Changes to a minibinder against a Planctomycetaceae pyrophosphokinase

The target was 2-amino-4-hydroxy-6-hydroxymethyldihydropteridine pyrophosphokinase from Planctomycetaceae.

Target sequence: MLPPSKNRAFLSLGSNIEPDQNLRRAVELLQAYGDVVAVSSAWQSAPVGDTDQANFINAAVLLETPLSAEELKQTAMAQIETDLKRVRDPQNKNAARTIDLDLSLFNDDVLVLDGRTIPDEDILKRPFVAIPLAELEPGYLHPMEKVTLEEIAQRFTLSEWGMVRDVEITLE

Starting binder sequence: MSLREEIYELMREIGRQFEEEGIDAASFSLLSPALLEAVKGISPSVARRLEELRRKVEEYRSQ

Here is the predicted structure of the unmutated complex.
């Protein structure tokens, strides 16, 4: 039997409830499901939809894992969100969250999983997704755009999005 | 809609059709020739959408 291959999962993380604590804990919990080989900076951005919320802190993690994309979503991601007591506002799906975990890229694959596309379309639309991912592997060639994550990230004007690096939060 | 937007919408439509028809293909690349061949015997309509997706992605990449 061939040894299991390792998959490369690019996870996007977000939080606006105690984000330093919750993001660090999410990174720690991910280590049970593979090797955390890179972690991005923490980035402040304005929350989408609810302007009275605290700024979101966004980050990204590159996980090497034997899990498939489905297994990762159904086990690791679901369990971590449960462990951190994910908080949702039933009246506004963009409201405050202790943790939000998304699978943005998986190997070089083009997938659809539970109605969500991989690559995540938000890589092309939102710098708070693109920029942390580009930090993990700036030379990663987007499977459909045929440009690197660094090139995608450079398409954005950070001041228009209110994005700044949060130097007080360290996720390594 | 731009070609990029059409591609992502078609991916979501294919995902919904997999669910509606009970096709367990969520872990397979949508651009896989093996998936396309397997699906042709199960759902010609999904197979046509997979072929359409492949053509749209090739068109997009050539730009």
């Amino acid at each position: 039997m061939l040894p299991p291959s390792k998959n490369r999962a690019f996870l996007s993380l977000g939080s606006n409830i105690e984000p330093d604590q919750n993001l660090r804990r999410a990174v720690e919990l991910l280590q049970a499901y593979g090797d955390v080989v890179a972690v991005s900076s923490a980035w402040q951005s304005a929350p989408v939809g609810d302007t009275d919320q605290a700024n979101f802190i966004n980050a990204a993690v590159l996980l090497e894992t034997p899990l498939s994309a489905e297994e990762l979503k159904q086990t690791a991601m679901a369990q971590i969100e449960t462990d951190l007591k994910r908080v949702r506002d039933p009246q506004n799906k963009n409201a405050a969250r202790t943790i939000d975990l998304d699978l943005s890229l998986f190997n070089d694959d083009v997938l659809v999983l539970d109605g969500r596309t991989i690559p995540d379309e938000d890589i092309l639309k939102r710098p708070f997704v693109a920029i942390p991912l580009a930090e993990l592997e700036p030379g990663y060639l987007h499977p459909m755009e045929k440009v690197t994550l660094e090139e995608i990230a450079q398409r954005f004007t950070l001041s228009e999005w209110g994005m700044v690096r949060d130097v007080e939060i360290t996720l390594e | 809609m731009s070609l990029r937007e059409e591609i992502y919408e078609l991916m979501r439509e294919i995902g919904r059709q997999f669910e509606e028809e009970g096709i367990d293909a969520a872990s397979f690349s949508l651009l896989s020739p093996a998936l396309l061949e397997a699906v042709k015997g199960i759902s010609p309509s999904v197979a046509r959408r997979l072929e359409e997706l492949r053509r749209k992605v090739e068109e997009y990449r050539s730009q």

All structures and effects on binding described here were computed, and none was measured.

Variant 1. For binding to the target, S29->N was predicted to be strongly detrimental. In the binder's loop, S29 had only grazed target V110 and L111, and the longer asparagine did little more, adding a faint touch on target D109. The whole binder shifted, however. Its Y8 left target L124 and formed a hydrogen bond to the backbone of target P119, while its R4 and M11 reached target M144 and L111, respectively. The loss probably reflected this altered seating more than any contact of the amide itself. The starting design remained the baseline.

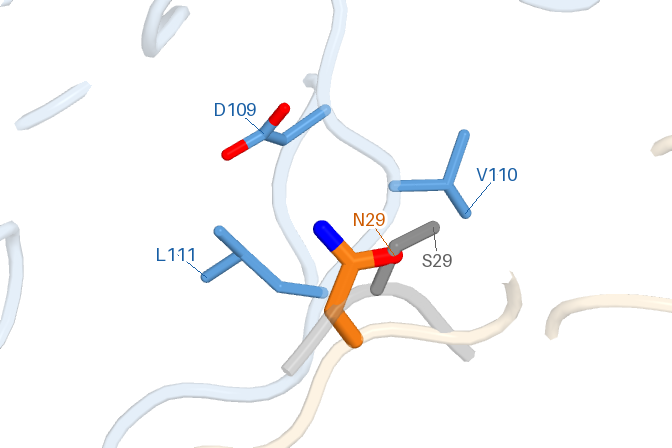
Binder change S29->N beside target D109, V110 and L111, with the old side chain in gray, the new one in orange and the target's residues in blue. Throughout, dashed lines are the polar contacts of just the one model drawn; the text goes by what most predictions agree on, which may be fewer bonds.

Variant 2. With M11->A in place, the binder plausibly bound the target worse, going by the prediction. M11, in helix 1, had rested against target V110 and T117, whereas alanine only just reached target V112 and T117. Binder L30 also moved off target L111 and V112 and onto V110. Methionine is long, flexible and nonpolar, and cutting it back to a methyl group likely left a gap against the target's strands. The change was dropped.

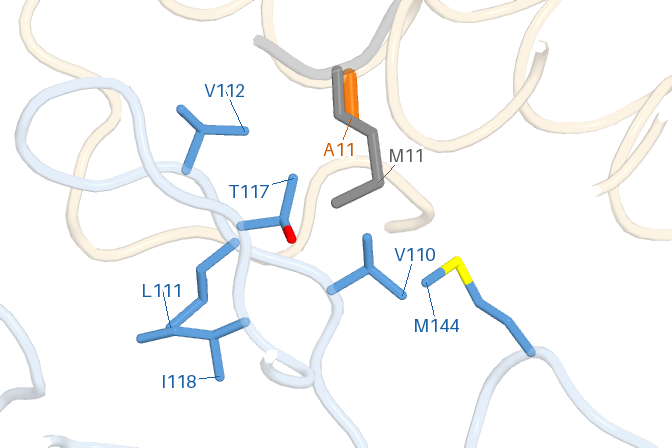
Binder change M11->A with target V110, L111, V112, T117, I118 and M144.

Variant 3. The binder was modified through R61->M, and its predicted affinity held roughly steady. R61, in helix 3, had donated a hydrogen bond to the backbone of target P143, but it also lay against target K146, another positive residue. Methionine gave up that bond and removed the charge conflict, packing against target M144 and K146 with a backbone hydrogen bond to the latter. Binder Y8 lost its contact with target L124. Gains and losses may have cancelled, and the baseline kept R61.

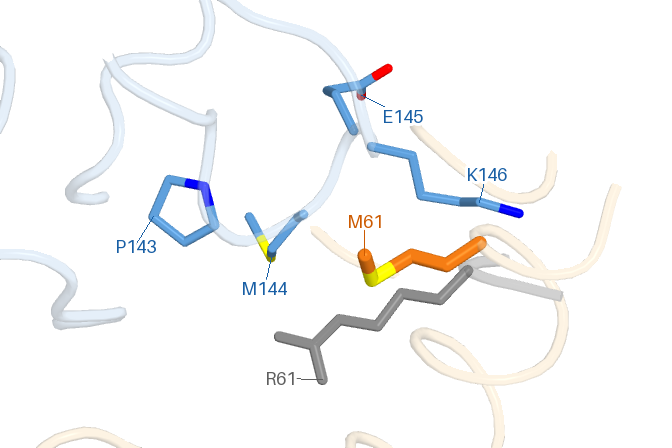
Binder change R61->M next to target P143, M144, E145 and K146.

Variant 4. The computed effect of F28->I/R61->K on affinity was beneficial. In the binder's loop, isoleucine skimmed target V110 and L111 just as phenylalanine had. In helix 3, lysine kept the hydrogen bond to the backbone of target P143, added packing against target M144 and made a backbone hydrogen bond to target K146, without the close approach of positive charges. Elsewhere, binder L30 settled against target V110, and binder E19 no longer sat near the similarly charged target D114. A better fit in either region could explain the gain, so neither change could be credited alone. Both were carried into the new baseline.

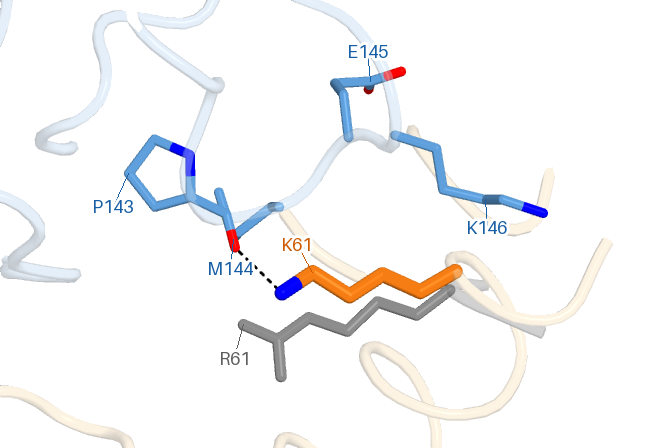
Binder change R61->K next to target P143, M144, E145 and K146.

Variant 5. Due to S29->N, now made alongside I28 and K61, the modelled interaction was reinforced. Serine had been at the edge of contact with target D109, V110 and L111. Asparagine lay against D109 and hydrogen-bonded to the backbone of V110, a natural role for an amide facing exposed main chain. The same change had been strongly unfavorable in the starting design, so its value depended on the rest of the binder. The neighboring I28 may have let the loop present the amide differently, though K61 could also have mattered. N29 joined the baseline.

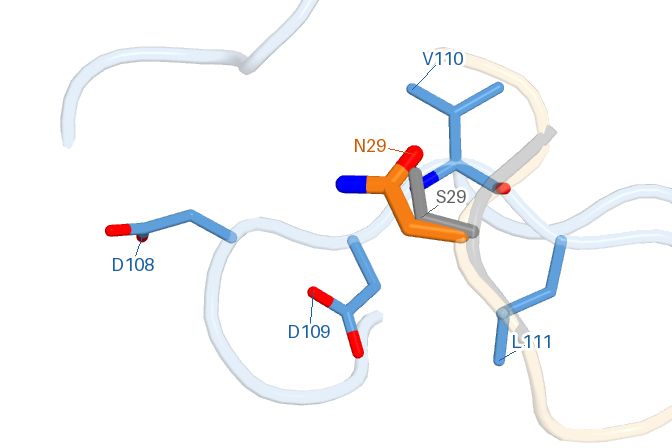
Binder change S29->N with target D108, D109, V110 and L111.

Variant 6. For predicted binding, M11->W was highly detrimental. The helix 1 methionine had contacted target V110, T117 and M144. Tryptophan kept these, extended to target I118 and P119, and hydrogen-bonded to the backbone of target L111. Along the same helix, however, binder R4 came off target L124 and binder Y8 came off target T117. The rigid indole probably made room for itself at its neighbors' expense. Together with the alanine result, this suggested a space suited to a medium-sized, adaptable side chain, and M11 stayed.

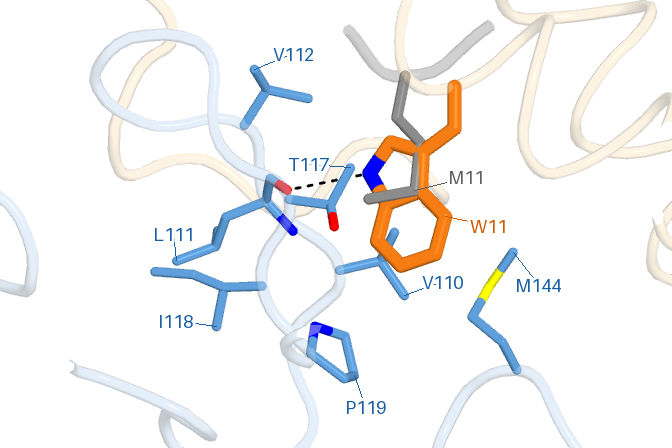
Binder change M11->W among target V110, L111, T117, I118, P119 and M144.

Variant 7. With Y60->E in place, the binder was expected to bind the target far worse. Y60, in helix 3, had lain against target E145 and hydrogen-bonded to it. The variant could not be placed reliably on the target, so its contacts could not be interpreted. On chemical grounds, glutamate removed both the ring and the hydrogen bond donor and would have set a negative charge against E145, which may explain the result. The baseline was unchanged.

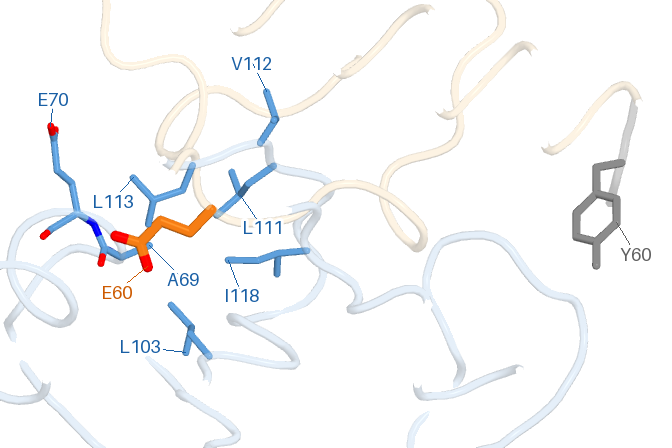
Binder change Y60->E, with the variant laid onto the baseline's pose and target A69, E70, L103, L111, V112, L113 and I118 drawn.

Variant 8. Through V57->Q the binder was altered in helix 3, and its computed affinity rose. Valine had simply packed against target M144. Glutamine preserved that packing and also hydrogen-bonded to the M144 backbone, since it has both a nonpolar stem and a polar tip. The new bond apparently outweighed several losses: binder S27 and K61 gave up hydrogen bonds to the backbones of target E70 and P143, respectively, and binder N29 eased away from target D109. Q57 was carried forward.

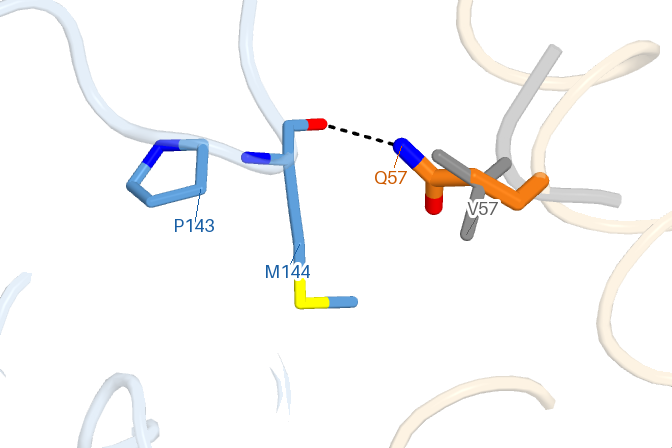
Binder change V57->Q beside target P143 and M144.

Variant 9. The predicted effect of G15->F on affinity was severely detrimental. G15, in helix 1, had scarcely met target V112, while phenylalanine pressed against target V112 and G115. Binder F18 and L30 both lost their hold on V112, and the return of some contacts at binder N29 and K61 did not compensate. The likely reading was that glycine had left room for other side chains to reach this strand, and the added ring crowded them out. The baseline kept its glycine.

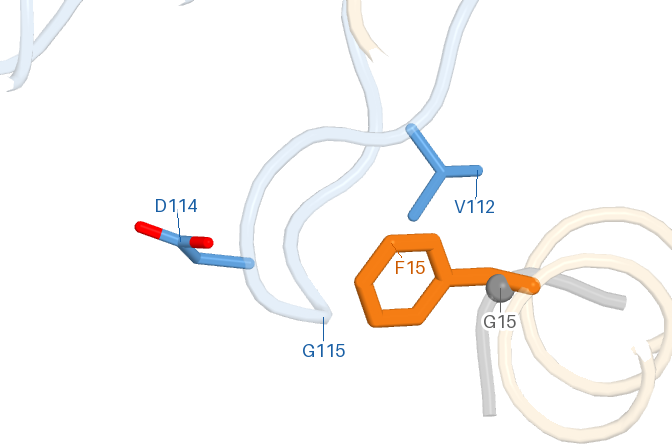
Binder change G15->F facing target V112, D114 and G115.

Variant 10. Due to E19->I/Y60->H, the predicted interaction was badly undermined. E19, in helix 1, had been close to the negative target D114, so removing its charge might have been expected to help. Histidine, meanwhile, is shorter than tyrosine and may not have reproduced the packing and hydrogen bond between helix 3 and target E145. No trustworthy bound arrangement emerged, and the harm could not be assigned to either change, although Y60->E had already suggested that position 60 was sensitive. Neither was kept.

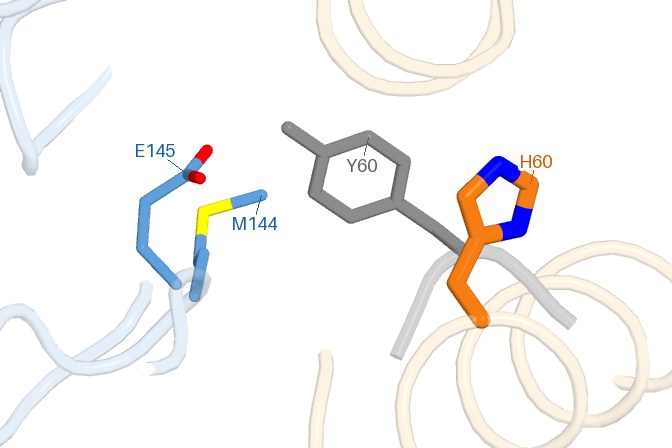
Binder change Y60->H near target M144 and E145, with the variant superimposed on the baseline's pose.

Variant 11. For binding to the target, I7->H/A26->T was computed to be very detrimental. In helix 1, histidine brushed target M144 as lightly as isoleucine had. In the loop, threonine turned alanine's marginal contacts into a hydrogen bond with target E70 and packing against target L113. The start of helix 1 also sat differently: binder S2 replaced R4 against target L124, and binder L3 met target M144 and E145. A polar ring at position 7 may have disturbed the helix, or the branched threonine may have strained the loop, but neither was tested alone. Both were discarded.

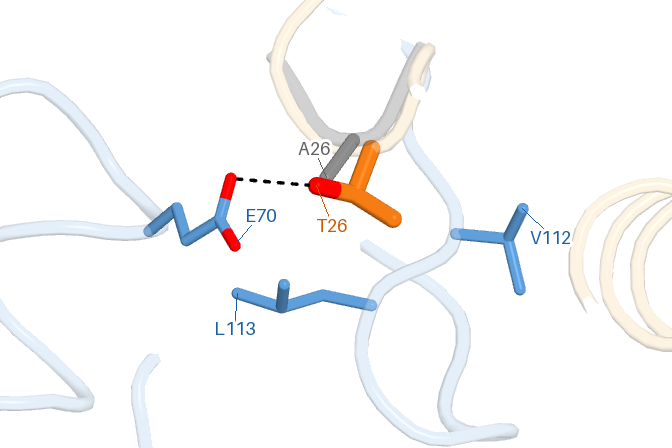
Binder change A26->T with target E70, V112 and L113.

Variant 12. With A26->N in place, the binder plausibly bound about as well as before, according to the prediction. Alanine had only lightly touched target E70 and the strand from L111 to L113. Asparagine hydrogen-bonded to E70 and packed against both E70 and L113. These extra contacts brought no clear benefit, perhaps because the amide and the carboxylate had to give up bonds to water in order to pair. A26 stayed in the baseline.

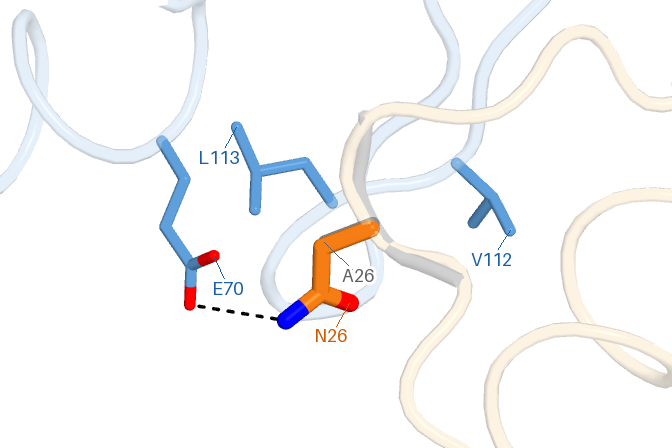
Binder change A26->N with target E70, V112 and L113.

Variant 13. The modelled effect of Y60->W on affinity was strongly detrimental. Like tyrosine, tryptophan packed against target E145 and hydrogen-bonded to it, and it added a bond to the backbone of target M144. The adjacent binder K61 traded its backbone hydrogen bond to target K146 for contacts with target P143 and M144. These contacts did not explain so large a loss. Since every variant that replaced Y60 had fared poorly, the site seemed to depend on tyrosine's particular size and shape, and Y60 was retained.

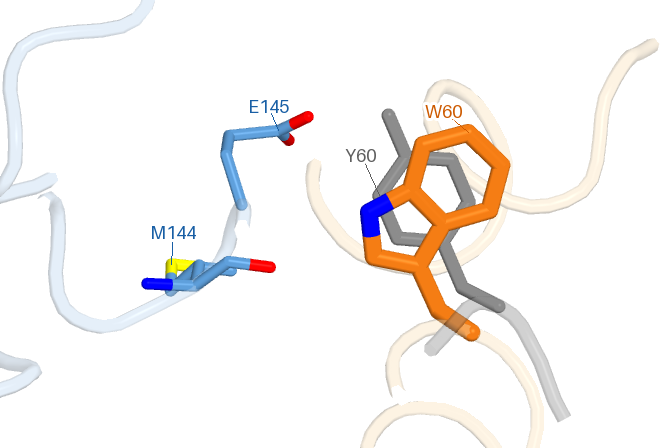
Binder change Y60->W beside target M144 and E145.

Variant 14. Due to R4->Y/L31->A, the computed interaction was greatly weakened. R4, in helix 1, had leaned on target L124. Tyrosine did so too, while also contacting target E121 and K125 and hydrogen-bonding to the E121 backbone. In the loop, alanine still touched target V110 as leucine had. Binder N29 gained hydrogen bonds, but binder L30 lost target L111 and V112, and binder F18 also lost V112. L31 may have braced this nonpolar cluster, though the tyrosine could also have tilted the binder away from it. Neither change was carried forward.

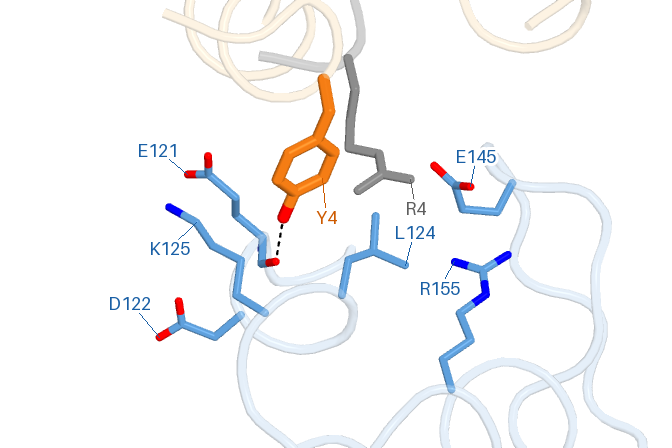
Binder change R4->Y with target residues including E121, D122, L124 and K125.

Variant 15. For binding to the target, K61->T was predicted to be about neutral. In this baseline, K61 made a backbone hydrogen bond to target K146, whereas threonine made only glancing contact with target M144 and K146. As with the earlier methionine, the result suggested that this position near the end of helix 3 tolerated quite different side chains. K61 was kept.

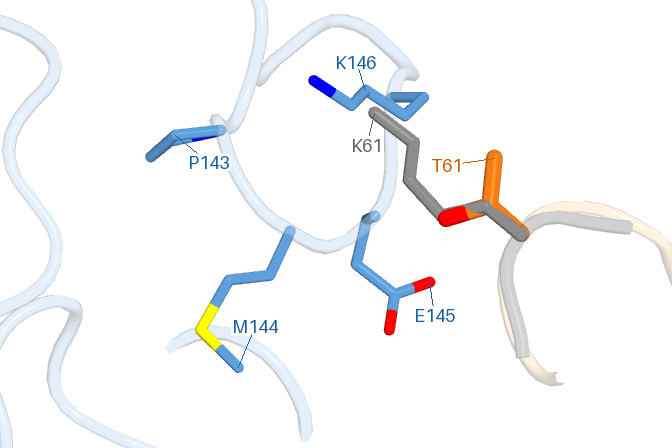
Binder change K61->T next to target P143, M144, E145 and K146.

Variant 16. With A26->P in place, the binder was expected to bind the target worse. Proline packed against target E70, which alanine had only skimmed, and binder Q63 gained a backbone hydrogen bond to target K146. Neither contact accounted for the decline. Proline restricts the backbone and lacks an amide hydrogen, so it may have distorted a loop that accommodated both alanine and asparagine. The change was not adopted.

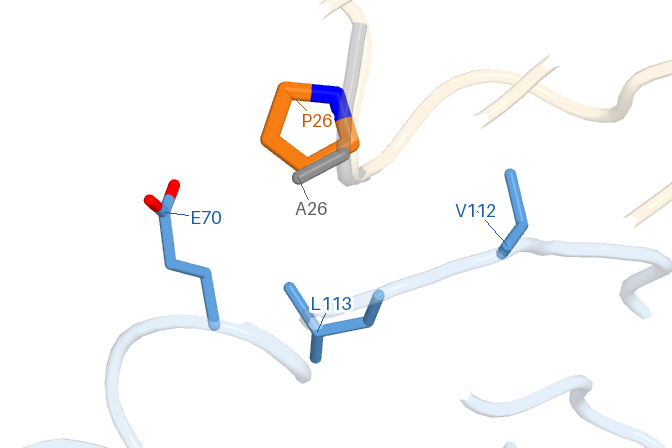
Binder change A26->P with target E70, V112 and L113.

Variant 17. The binder was modified through E5->D, and its predicted affinity stayed about level. E5, in helix 1, had hardly touched target E121, while aspartate placed its negative charge close to that residue. Binder Q63 again picked up a backbone hydrogen bond to target K146. Any repulsion was apparently small or offset, as might happen at the water-exposed rim of an interface. The baseline kept E5.

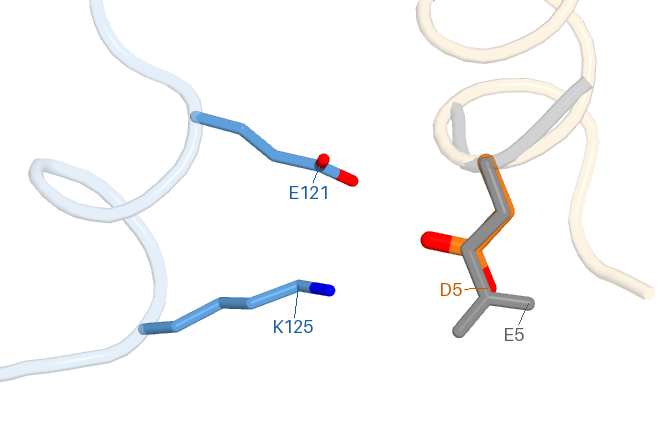
Binder change E5->D near target E121 and K125.

The best design overall was variant 8, which carried F28->I/S29->N/V57->Q/R61->K. It was predicted to bind far better than the starting design, and its interface was modelled with confidence.

Final binder sequence: MSLREEIYELMREIGRQFEEEGIDAASINLLSPALLEAVKGISPSVARRLEELRRKQEEYKSQ

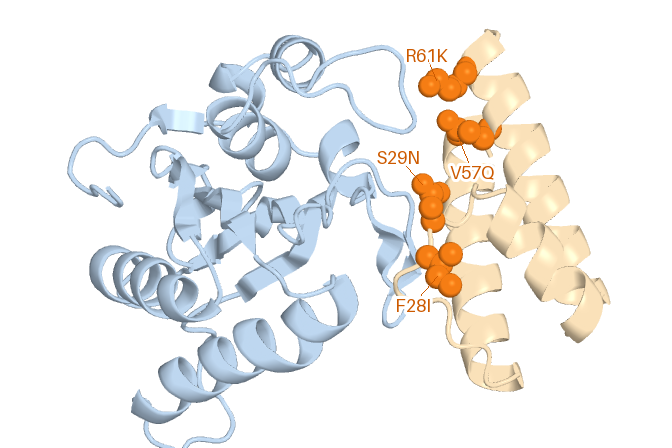
The whole final complex, with the target in pale blue, the binder in pale orange and the side chains that differ from the start as orange spheres.

Taken together, the predictions favored a binder that covered target V110, L111, V112 and T117 with well-fitted nonpolar side chains. Binder M11, F18, L30 and L31 did that work, with L30 also pairing its backbone with that of target V110. Position 11 was best served by the flexible methionine, and position 15 by a glycine that left room for its neighbors. On helix 1, the aromatic Y8 spanned target T117, E121, L124 and M144, R4 rested on target L124, and the positive R12 formed a salt bridge with target E121, although none of these was changed on its own.

At the target's M144 and E145, the predictions favored glutamine at binder position 57, to combine packing with a bond to the backbone, and tyrosine at position 60. Asparagine at binder position 29 helped only once I28 and K61 were present, and its new contacts did not persist in the final design. Binder positions 5 and 61 were tolerant of the changes tried, and position 26 accepted asparagine. The predictions disfavored proline at 26, shrinking M11, large rings at 11 or 15, and replacing Y60. More generally, they argued against gaining contacts at one side chain while losing the established packing on target V112 or L124.